An arginine in a loop between a strand and a helix sat at the center of this site on nicotinate-nucleotide adenylyltransferase from Xanthomonas, the target of a designed nanobody. All structures and binding outcomes described here came from computer prediction, not from measurement.

Target sequence: MPSLDFRFSGSPVPGPRSRTLHLIYGGTFDPIHNGHLAIARAARDAFAVPVRLMPAADPPHRQAPGADARQRCEMLALAIAGEAGLLLDRHELQRALAQPGVASYSIDTVRELRAELGPATSLALLIGADSLVGFNTWRDWRGLLDAVHLVVADRADSGWERALPAELAQALAGRWAASP

Starting nanobody, numbered sequentially along the chain: QVQLVESGGGLVQAGGSLRLSCAVSGRSVSAFNHGWFRQAPGKEREFVAGIGVFDDKTYVADSAKGRFTISRDNAKNSVYLQMDSLKPEDTALYYCAATNVYILGSEFKTSDYDYWGQGTQVTVSS

Predicted starting complex, target first:
């Protein structure tokens, strides 16, 4: 199992020392595998908070997962059953059921969660370092940086910092922290 | 901000009935798994009844089976607990709770619920 390190990118919203941390791990999870579980467990242990695995309802392209969203939810629930500190969060799946055919974006999820949780709760998005290199292609990614703390799971020797697009590297400059 | 406000508690004689209401604001009641919990003096908060999102399946704790019914009203954005054949042992502060967390089976832990009301007192006299 490769060792995992976490880098924390602070948002201008209040930090977690004054409130609880709501930690979201988004992904397709089709199916969930040991790599996903390893990241989730490491983050739960490193931050001492539950990790909320949040399955995506609509992937960005048609070559997306073969299982429908409800079946992915059930498989994920069974995979984490009985494991303390790992939770299945249905937010994006429930939104897709309520709004069929409407594309689902992380910026929408983060804004909805902020409205639901209120201003006092810290909100963080857990992503792998490989996902971060493409983060500037996400809908309203600059708004995401302003709305949520990023928690980056980093595998040793990944070299991800050298792979960041220039505009993303500039946007993250001065935002990094060793921990929340 | 999501808020849950319980109402309908009060004093009732044993054998009587009471209906609790939970008004949900800030989000559609259909978006959450909902539950009712209760806490008697000196005891821990315990599950009473729950209703799921995907299948509308209801779950009732053994102590309340056959007597309590949970329901959802999307038009009023509310969750209800109908309590019949009340016993003095049902005396407690009753809380409405909600979560986006998927709850597998019948393991209804307070730590799984994100949003809580202030509670409404139910007192059953003998």
């Amino acid at each position: 199992m490769p060792s995992l390190d976490f880098r924390f990118s602070g948002s201008p919203v209040p930090g977690p020392r004054s409130r609880t941390l709501h930690l979201i791990y988004g992904g397709t999870f089709d199916p969930i595998h040991n790599g996903h579980l390893a990241i989730a467990r490491a983050a739960r242990d490193a931050f001492a908070v539950p990790v909320r695995l949040m399955p995506a309802a609509d992937p960005p392209h048609r070559q997306a997962p073969g299982a429908d969203a409800r079946q992915r939810c059930e498989m994920l629930a069974l995979a984490i059953a009985g494991e303390a500190g790992l939770l299945l969060d249905r937010h994006e799946l429930q939104r897709a059921l309520a709004q069929p055919g409407v594309a689902s974006y992380s910026i929408d999820t983060v804004r909805e969660l902020r409205a639901e949780l209120g201003p006092a709760t810290s909100l963080a998005l857990l992503i792998g370092a490989d996902s971060l290199v493409g983060f500037n292609t996400w809908r309203d990614w600059r708004g995401l940086l302003d709305a949520v703390h990023l928690v980056v799971a980093d595998r040793a020797d990944s070299g991800w910092e050298r792979a960041l697009p220039a505009e993303l590297a500039q946007a993250l400059a001065g935002r990094w922290a060793a921990s929340p | 901000q999501v808020q849950l406000v319980e109402s309908g508690g009060g004093l009732v004689q044993a054998g009587g009935s009471l209906r609790l209401s939970c008004a949900v604001s800030g989000r559609s009641v259909s978006a959450f798994n909902h539950g009712w919990f209760r806490q008697a003096p000196g005891k821990e908060r315990e599950f009473v009844a729950g209703i799921g999102v995907f299948d509308d399946k209801t779950y009732v704790a053994d102590s309340a089976k056959g007597r309590f019914t949970i329901s959802r009203d999307n038009a009023k954005n509310s969750v209800y607990l109908q309590m019949d054949s009340l016993k003095p042992e049902d005396t407690a502060l009753y809380y409405c709770a909600a979560t986006n967390v998927y709850i597998l089976g019948s393991e209804f832990k307070t730590s799984d619920y994100d949003y809580w009301g202030q509670g409404t007192q139910v007192t059953v006299s003998s």

That arginine, target R90, lay against the nanobody's CDR2 and CDR3 loops. Every change below was made to the nanobody, and each variant was built from and compared with the working design, the best one so far.

The first variant carried Y102F and L104T in CDR3. Y102 had rested against target C73, A77, L88 and R90 and hydrogen-bonded to E74, while L104 touched target L78. Predicted affinity decreased sharply, and no reliable binding mode emerged. Either the lost tyrosine hydroxyl or a small, polar threonine facing a leucine could have been responsible.

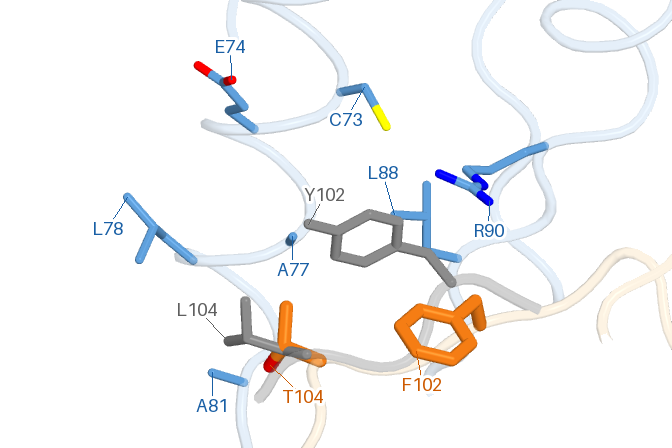
Y102F and L104T are shown near target E74, L78 and R90, with old side chains gray, new ones orange and target residues blue. Each close-up shows one of several predicted models, with close polar atoms joined by dashes; a bond that most other predictions lack is treated as absent in the text.

The next variant paired Y102F with F32Y in CDR1, where F32 had only grazed target R90. Predicted affinity increased, and this became the working design. Y32 hydrogen-bonded to target E116, while F102 kept the ring contacts and a backbone hydrogen bond to target L88. The hydroxyl at 102 thus seemed dispensable, making L104T the likelier cause of the earlier loss.

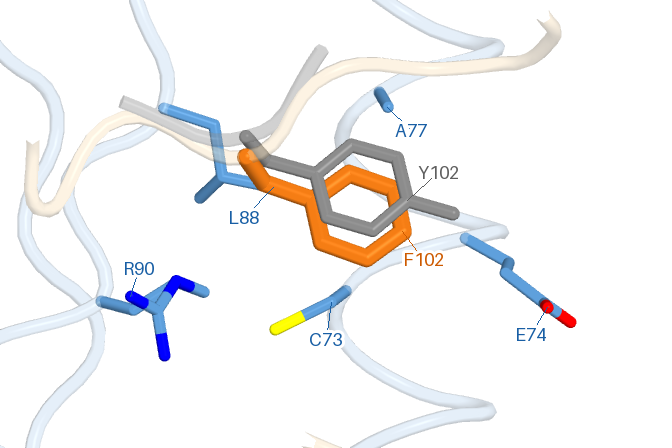
Y102F is shown with target C73, E74, A77, L88 and R90.

In CDR2 came V53A and F54W. V53 had touched target R90, and F54 lay against target A69, R70, C73, R90 and L97. The pair increased predicted affinity and was carried forward. A53 made little contact, but W54 also reached target L93 and Q94, hydrogen-bonding to the latter. Tryptophan's broader ring and NH donor probably suited this partly hydrophobic surface, although neither change was tested alone.

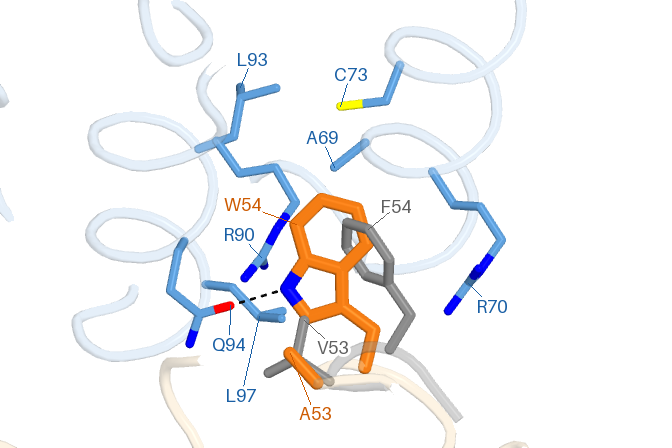
F54W and V53A are shown with target R70, R90, L93, Q94 and L97.

A31S and Y115H followed. The backbone of A31 had hydrogen-bonded to target R90, and Y115 lay against target E116 and L117, hydrogen-bonding to the glutamate. Predicted affinity decreased steeply, leaving no dependable complex. Serine could in principle keep a backbone bond, so the shorter, less hydrophobic histidine was the more plausible culprit.

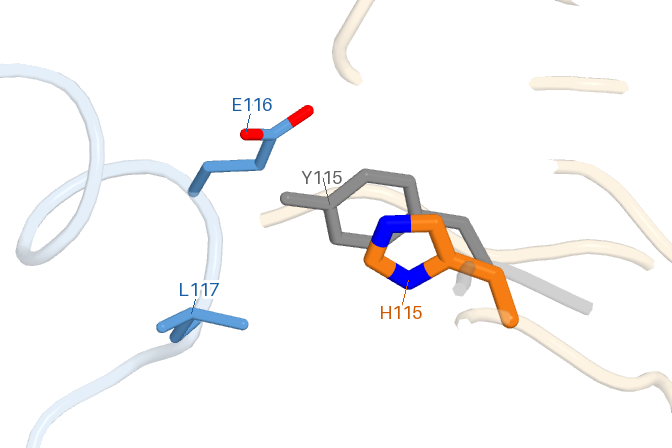
Y115H is shown beside target E116 and L117.

Another variant combined N100R and F102W. N100 had hydrogen-bonded to target R90 through backbone and side chain, and F102 lay between target C73, A77 and L88. There was a large decrease in predicted affinity, and the nanobody could not be placed with confidence. Arginine may have been repelled by target R90, or tryptophan may have crowded the phenylalanine's site.

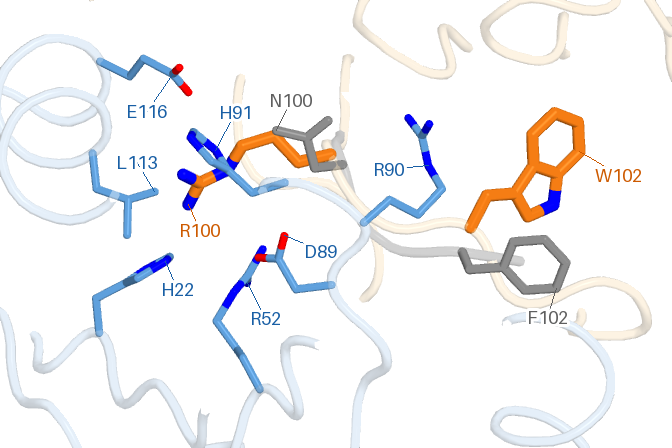
N100R and F102W are overlaid on the earlier design's pose near target R52, D89, R90 and H91.

Y32K and L104I altered the tyrosine bonded to target E116 and the leucine now touching target A77 and L78. Predicted affinity decreased greatly, with no trustworthy pose. The earlier contacts did not readily explain this, since lysine can pair with glutamate and isoleucine is hydrophobic. Shape may have mattered, as isoleucine branches near the backbone like threonine.

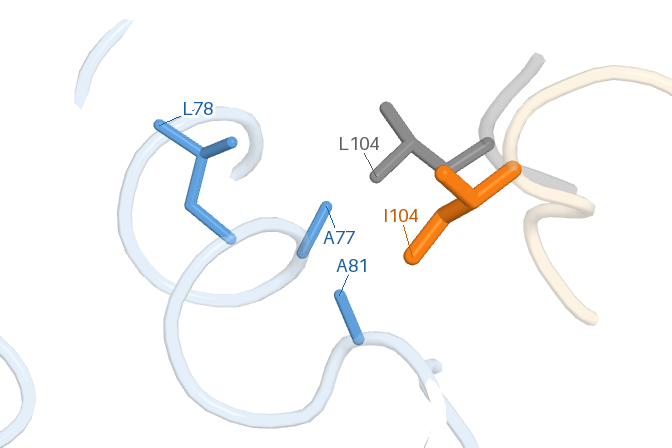
L104I is shown with target A77, L78 and A81.

D55S, in CDR2, replaced an aspartate that formed a salt bridge with target R70, and N100L replaced the asparagine bonded to target R90. Together they decreased predicted affinity sharply. No convincing complex formed, perhaps because a charge pair and a polar side chain were lost at once.

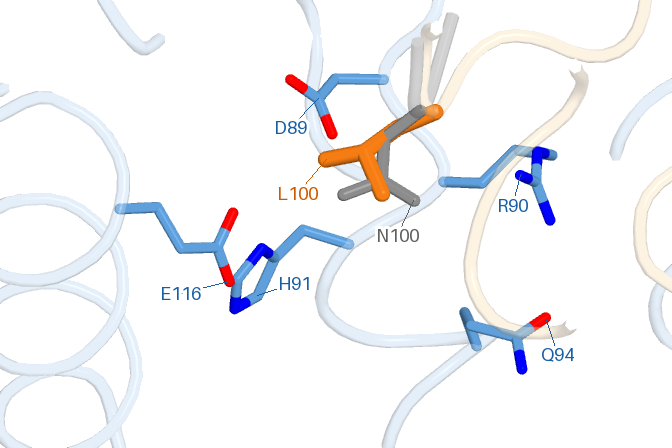
N100L is overlaid on the earlier design's pose near target D89, R90 and H91.

Next were N100W, again at the asparagine beside target R90, and V101Q, at a valine touching target L87. Predicted affinity decreased by a wide margin, and the binding mode was uncertain. A bulky ring may have disturbed the backbone pairing with the target, while glutamine offered its leucine a less hydrophobic partner.

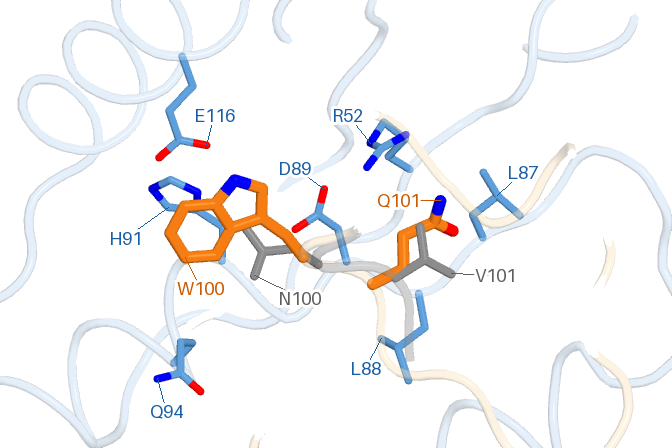
N100W and V101Q are overlaid on the earlier design's pose near target L87, D89 and H91.

D55K and F102L changed the partner of target R70 and the ring lying against target C73, A77 and L88. A large decrease in predicted affinity followed, without a credible pose. Lysine would put like charges together, and leucine would cover less surface than the ring, so either could have hurt.

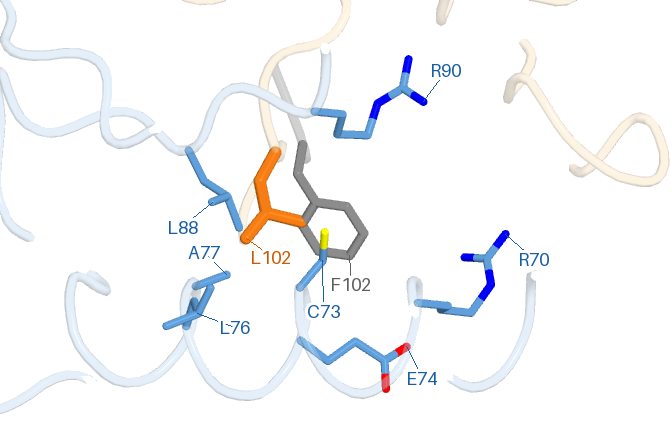
F102L is overlaid on the earlier design's pose among target C73, E74, A77, L88 and R90.

A31Y and N33D both lay in CDR1, where A31 had its backbone bond to target R90 and N33 scarcely reached that residue. Predicted affinity increased, and both changes joined the working design. Y31 settled against target Q94 and A98, D33 formed a salt bridge with target R90, and the nanobody's R27 gained one with target E112. Added helix coverage and a countercharge for the central arginine may both have contributed.

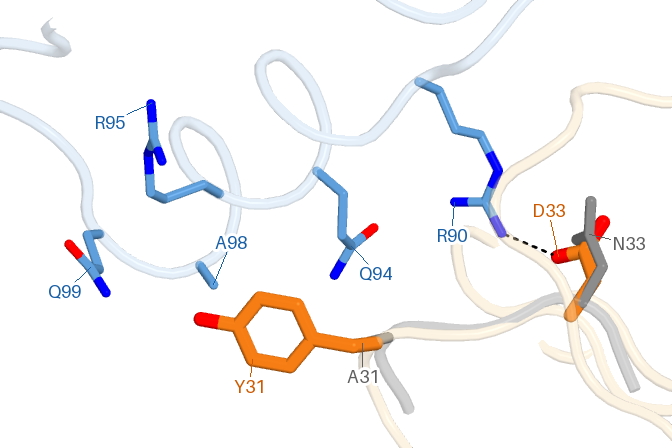
A31Y and N33D are shown with target R90, Q94 and A98.

L104Y and Y115K replaced the leucine against target A77 and L78 and the tyrosine against target E116 and L117. The result was a steep decrease in predicted affinity. Y104 kept only target A77, and K115 formed a salt bridge with target E116 but lost L117. The nanobody's Q1 also lost its hold on target A115, L117 and G118. The new charge pair apparently could not make up for the lost packing.

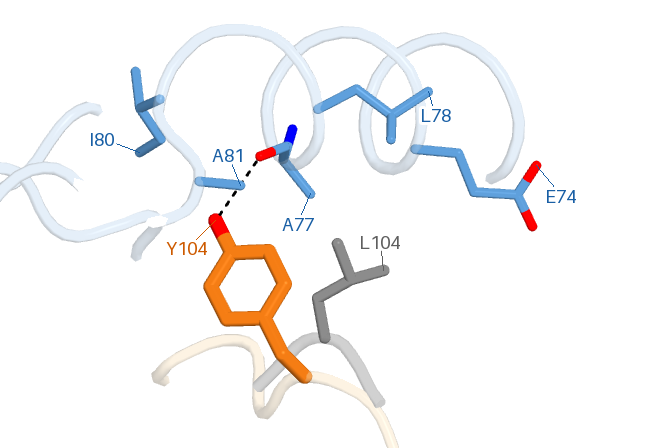
L104Y is shown with target E74, A77 and L78.

W54E and F102Y exchanged the tryptophan spanning target A69 to L97 and the phenylalanine beside target E74 and L88. Predicted affinity decreased. E54 touched only target L97, the neighboring D55 lost its bridge to target R70, and Y102 kept most of the ring contacts without regaining its bond to target E74. Losing the tryptophan was probably the main cost.

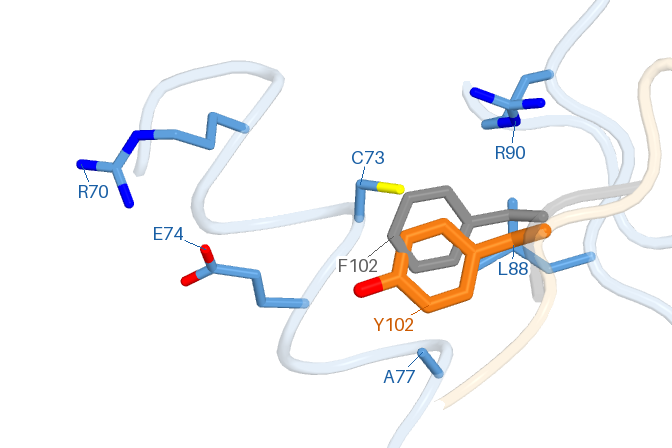
F102Y is shown with target C73, E74, A77, L88 and R90.

W54I came with V101L, altering that same tryptophan and the valine on target L87. This pair decreased predicted affinity. L101 extended to target R52 and D89, but I54 retained only target L97, and D55 again parted from target R70. Hydrophobicity alone seemed insufficient at 54 without a broad ring.

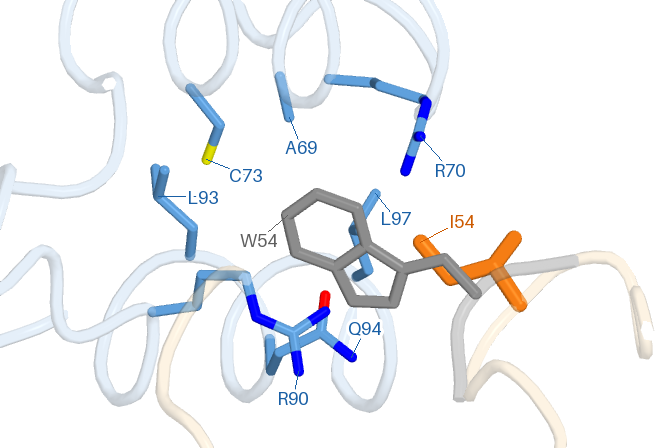
W54I is shown with target R70, R90, L93, Q94 and L97.

R27Y and Y115V involved the CDR1 arginine bridging target E112 and E116 and the tyrosine bonded to E116. Predicted affinity decreased heavily, and no secure pose was found. Removing both a positive charge and a hydroxyl probably left this acidic patch poorly matched.

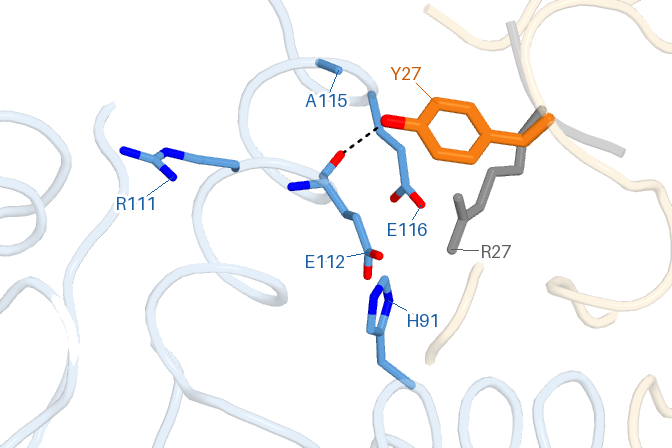
R27Y is shown near target H91, E112 and E116.

Y31S and W54S replaced the ring on target Q94 and A98 and the ring spanning target A69 to L97. The decrease in predicted affinity was large. The serines merely brushed target Q94 and L97, and the salt bridges to target R70 and E112 disappeared. Such short side chains evidently could not cover the helix.

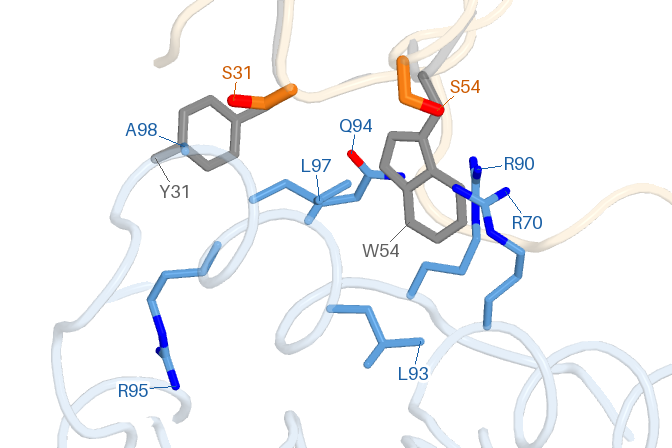
W54S and Y31S are shown with target R90, Q94, L97 and A98.

N100Q and V101L lengthened the residues touching target R90 and H91 and target L87, respectively. Predicted affinity was essentially unchanged, so the working design stayed as it was. Q100 preserved the backbone pairing with target R90, and L101 again reached target R52 and D89. Modest growth with the same chemistry seemed tolerable, which also pointed to W54I as the cause of that earlier decrease.

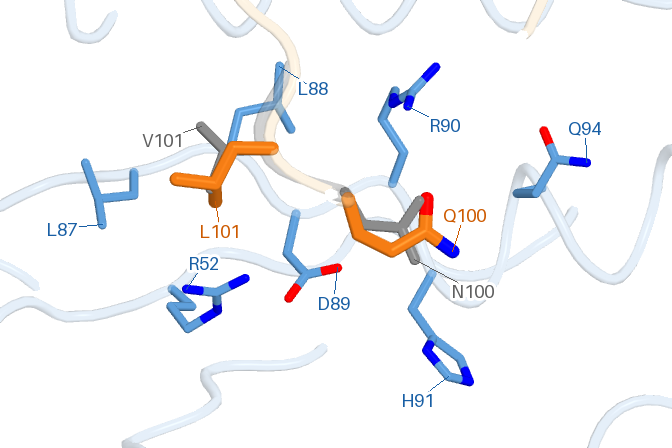
N100Q and V101L are shown with target R52, L87, D89 and R90.

Y31N and Y115S replaced the tyrosines against target Q94 and A98 and against target E116 and L117. Predicted affinity decreased drastically, and the model gave no reliable complex. Small polar groups probably could not supply the rings' packing.

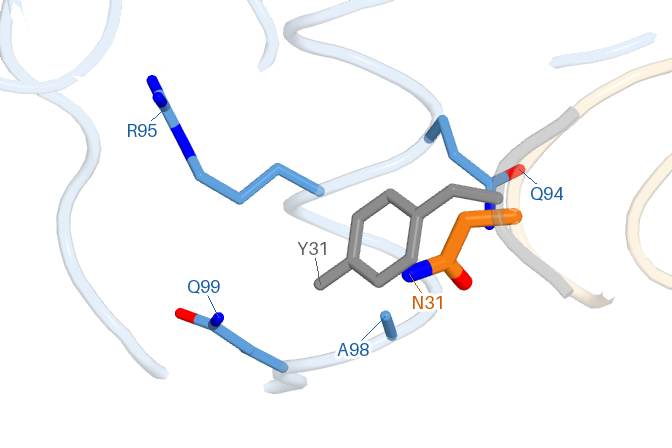
Y31N is overlaid on the earlier design's pose near target Q94, R95 and A98.

W54F and D114N changed the tryptophan bonded to target Q94 and the CDR3 aspartate paired with target R52. Predicted affinity decreased strongly, with the pose unresolved. Because phenylalanine had served at 54 in earlier designs, the lost salt bridge was a reasonable suspect, though it was not isolated.

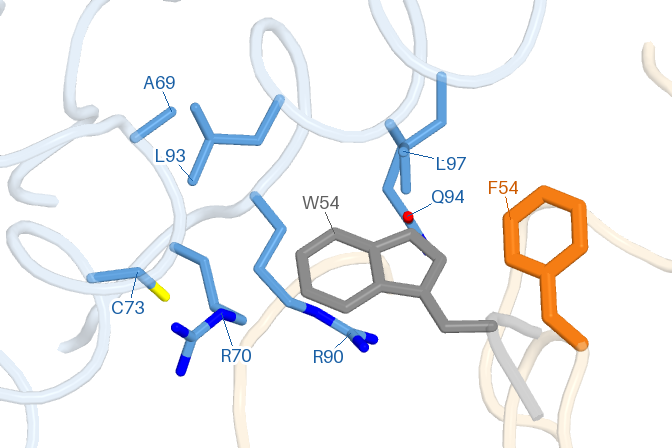
W54F is shown with target R70, R90, Q94 and L97.

The best design overall carried A31Y, F32Y, N33D, V53A, F54W and Y102F. Its interface was modelled confidently, and its predicted affinity was far above that of the starting nanobody.

Final sequence: QVQLVESGGGLVQAGGSLRLSCAVSGRSVSYYDHGWFRQAPGKEREFVAGIGAWDDKTYVADSAKGRFTISRDNAKNSVYLQMDSLKPEDTALYYCAATNVFILGSEFKTSDYDYWGQGTQVTVSS

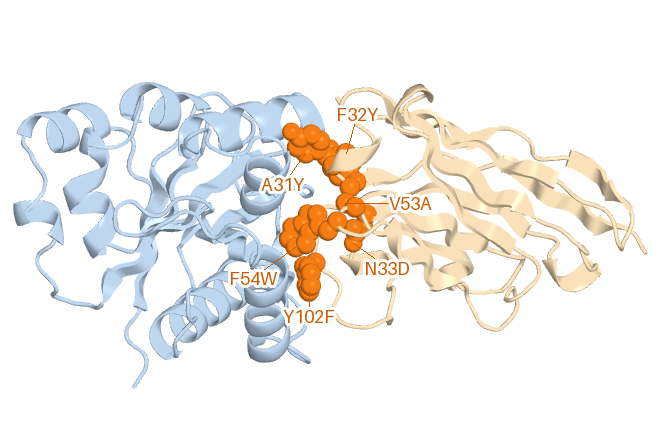
The final complex is shown with the target pale blue, the nanobody pale orange and the side chains that differ from the start as orange spheres.

Because changes came in pairs, the preferences at single positions remained inferences. The predictions favored surrounding target R90 with an aspartate at nanobody position 33, a tryptophan at 54, a neutral amide at 100 and a phenylalanine at 102, with backbone pairing to target L88 and R90 intact. They favored valine or leucine at 101 against target L87, leucine at 104 against target A77 and L78, and tyrosine at 31 against target Q94 and A98. Around the edges, they favored the nanobody's D55 and D114 opposite target R70 and R52, and its R27, Y32 and Y115 around target E116. They disfavored variants that removed these charge pairs, put a non-aromatic residue at 54, placed arginine or a hydrophobic residue at 100, changed the ring size at 102, or replaced L104 or Y115.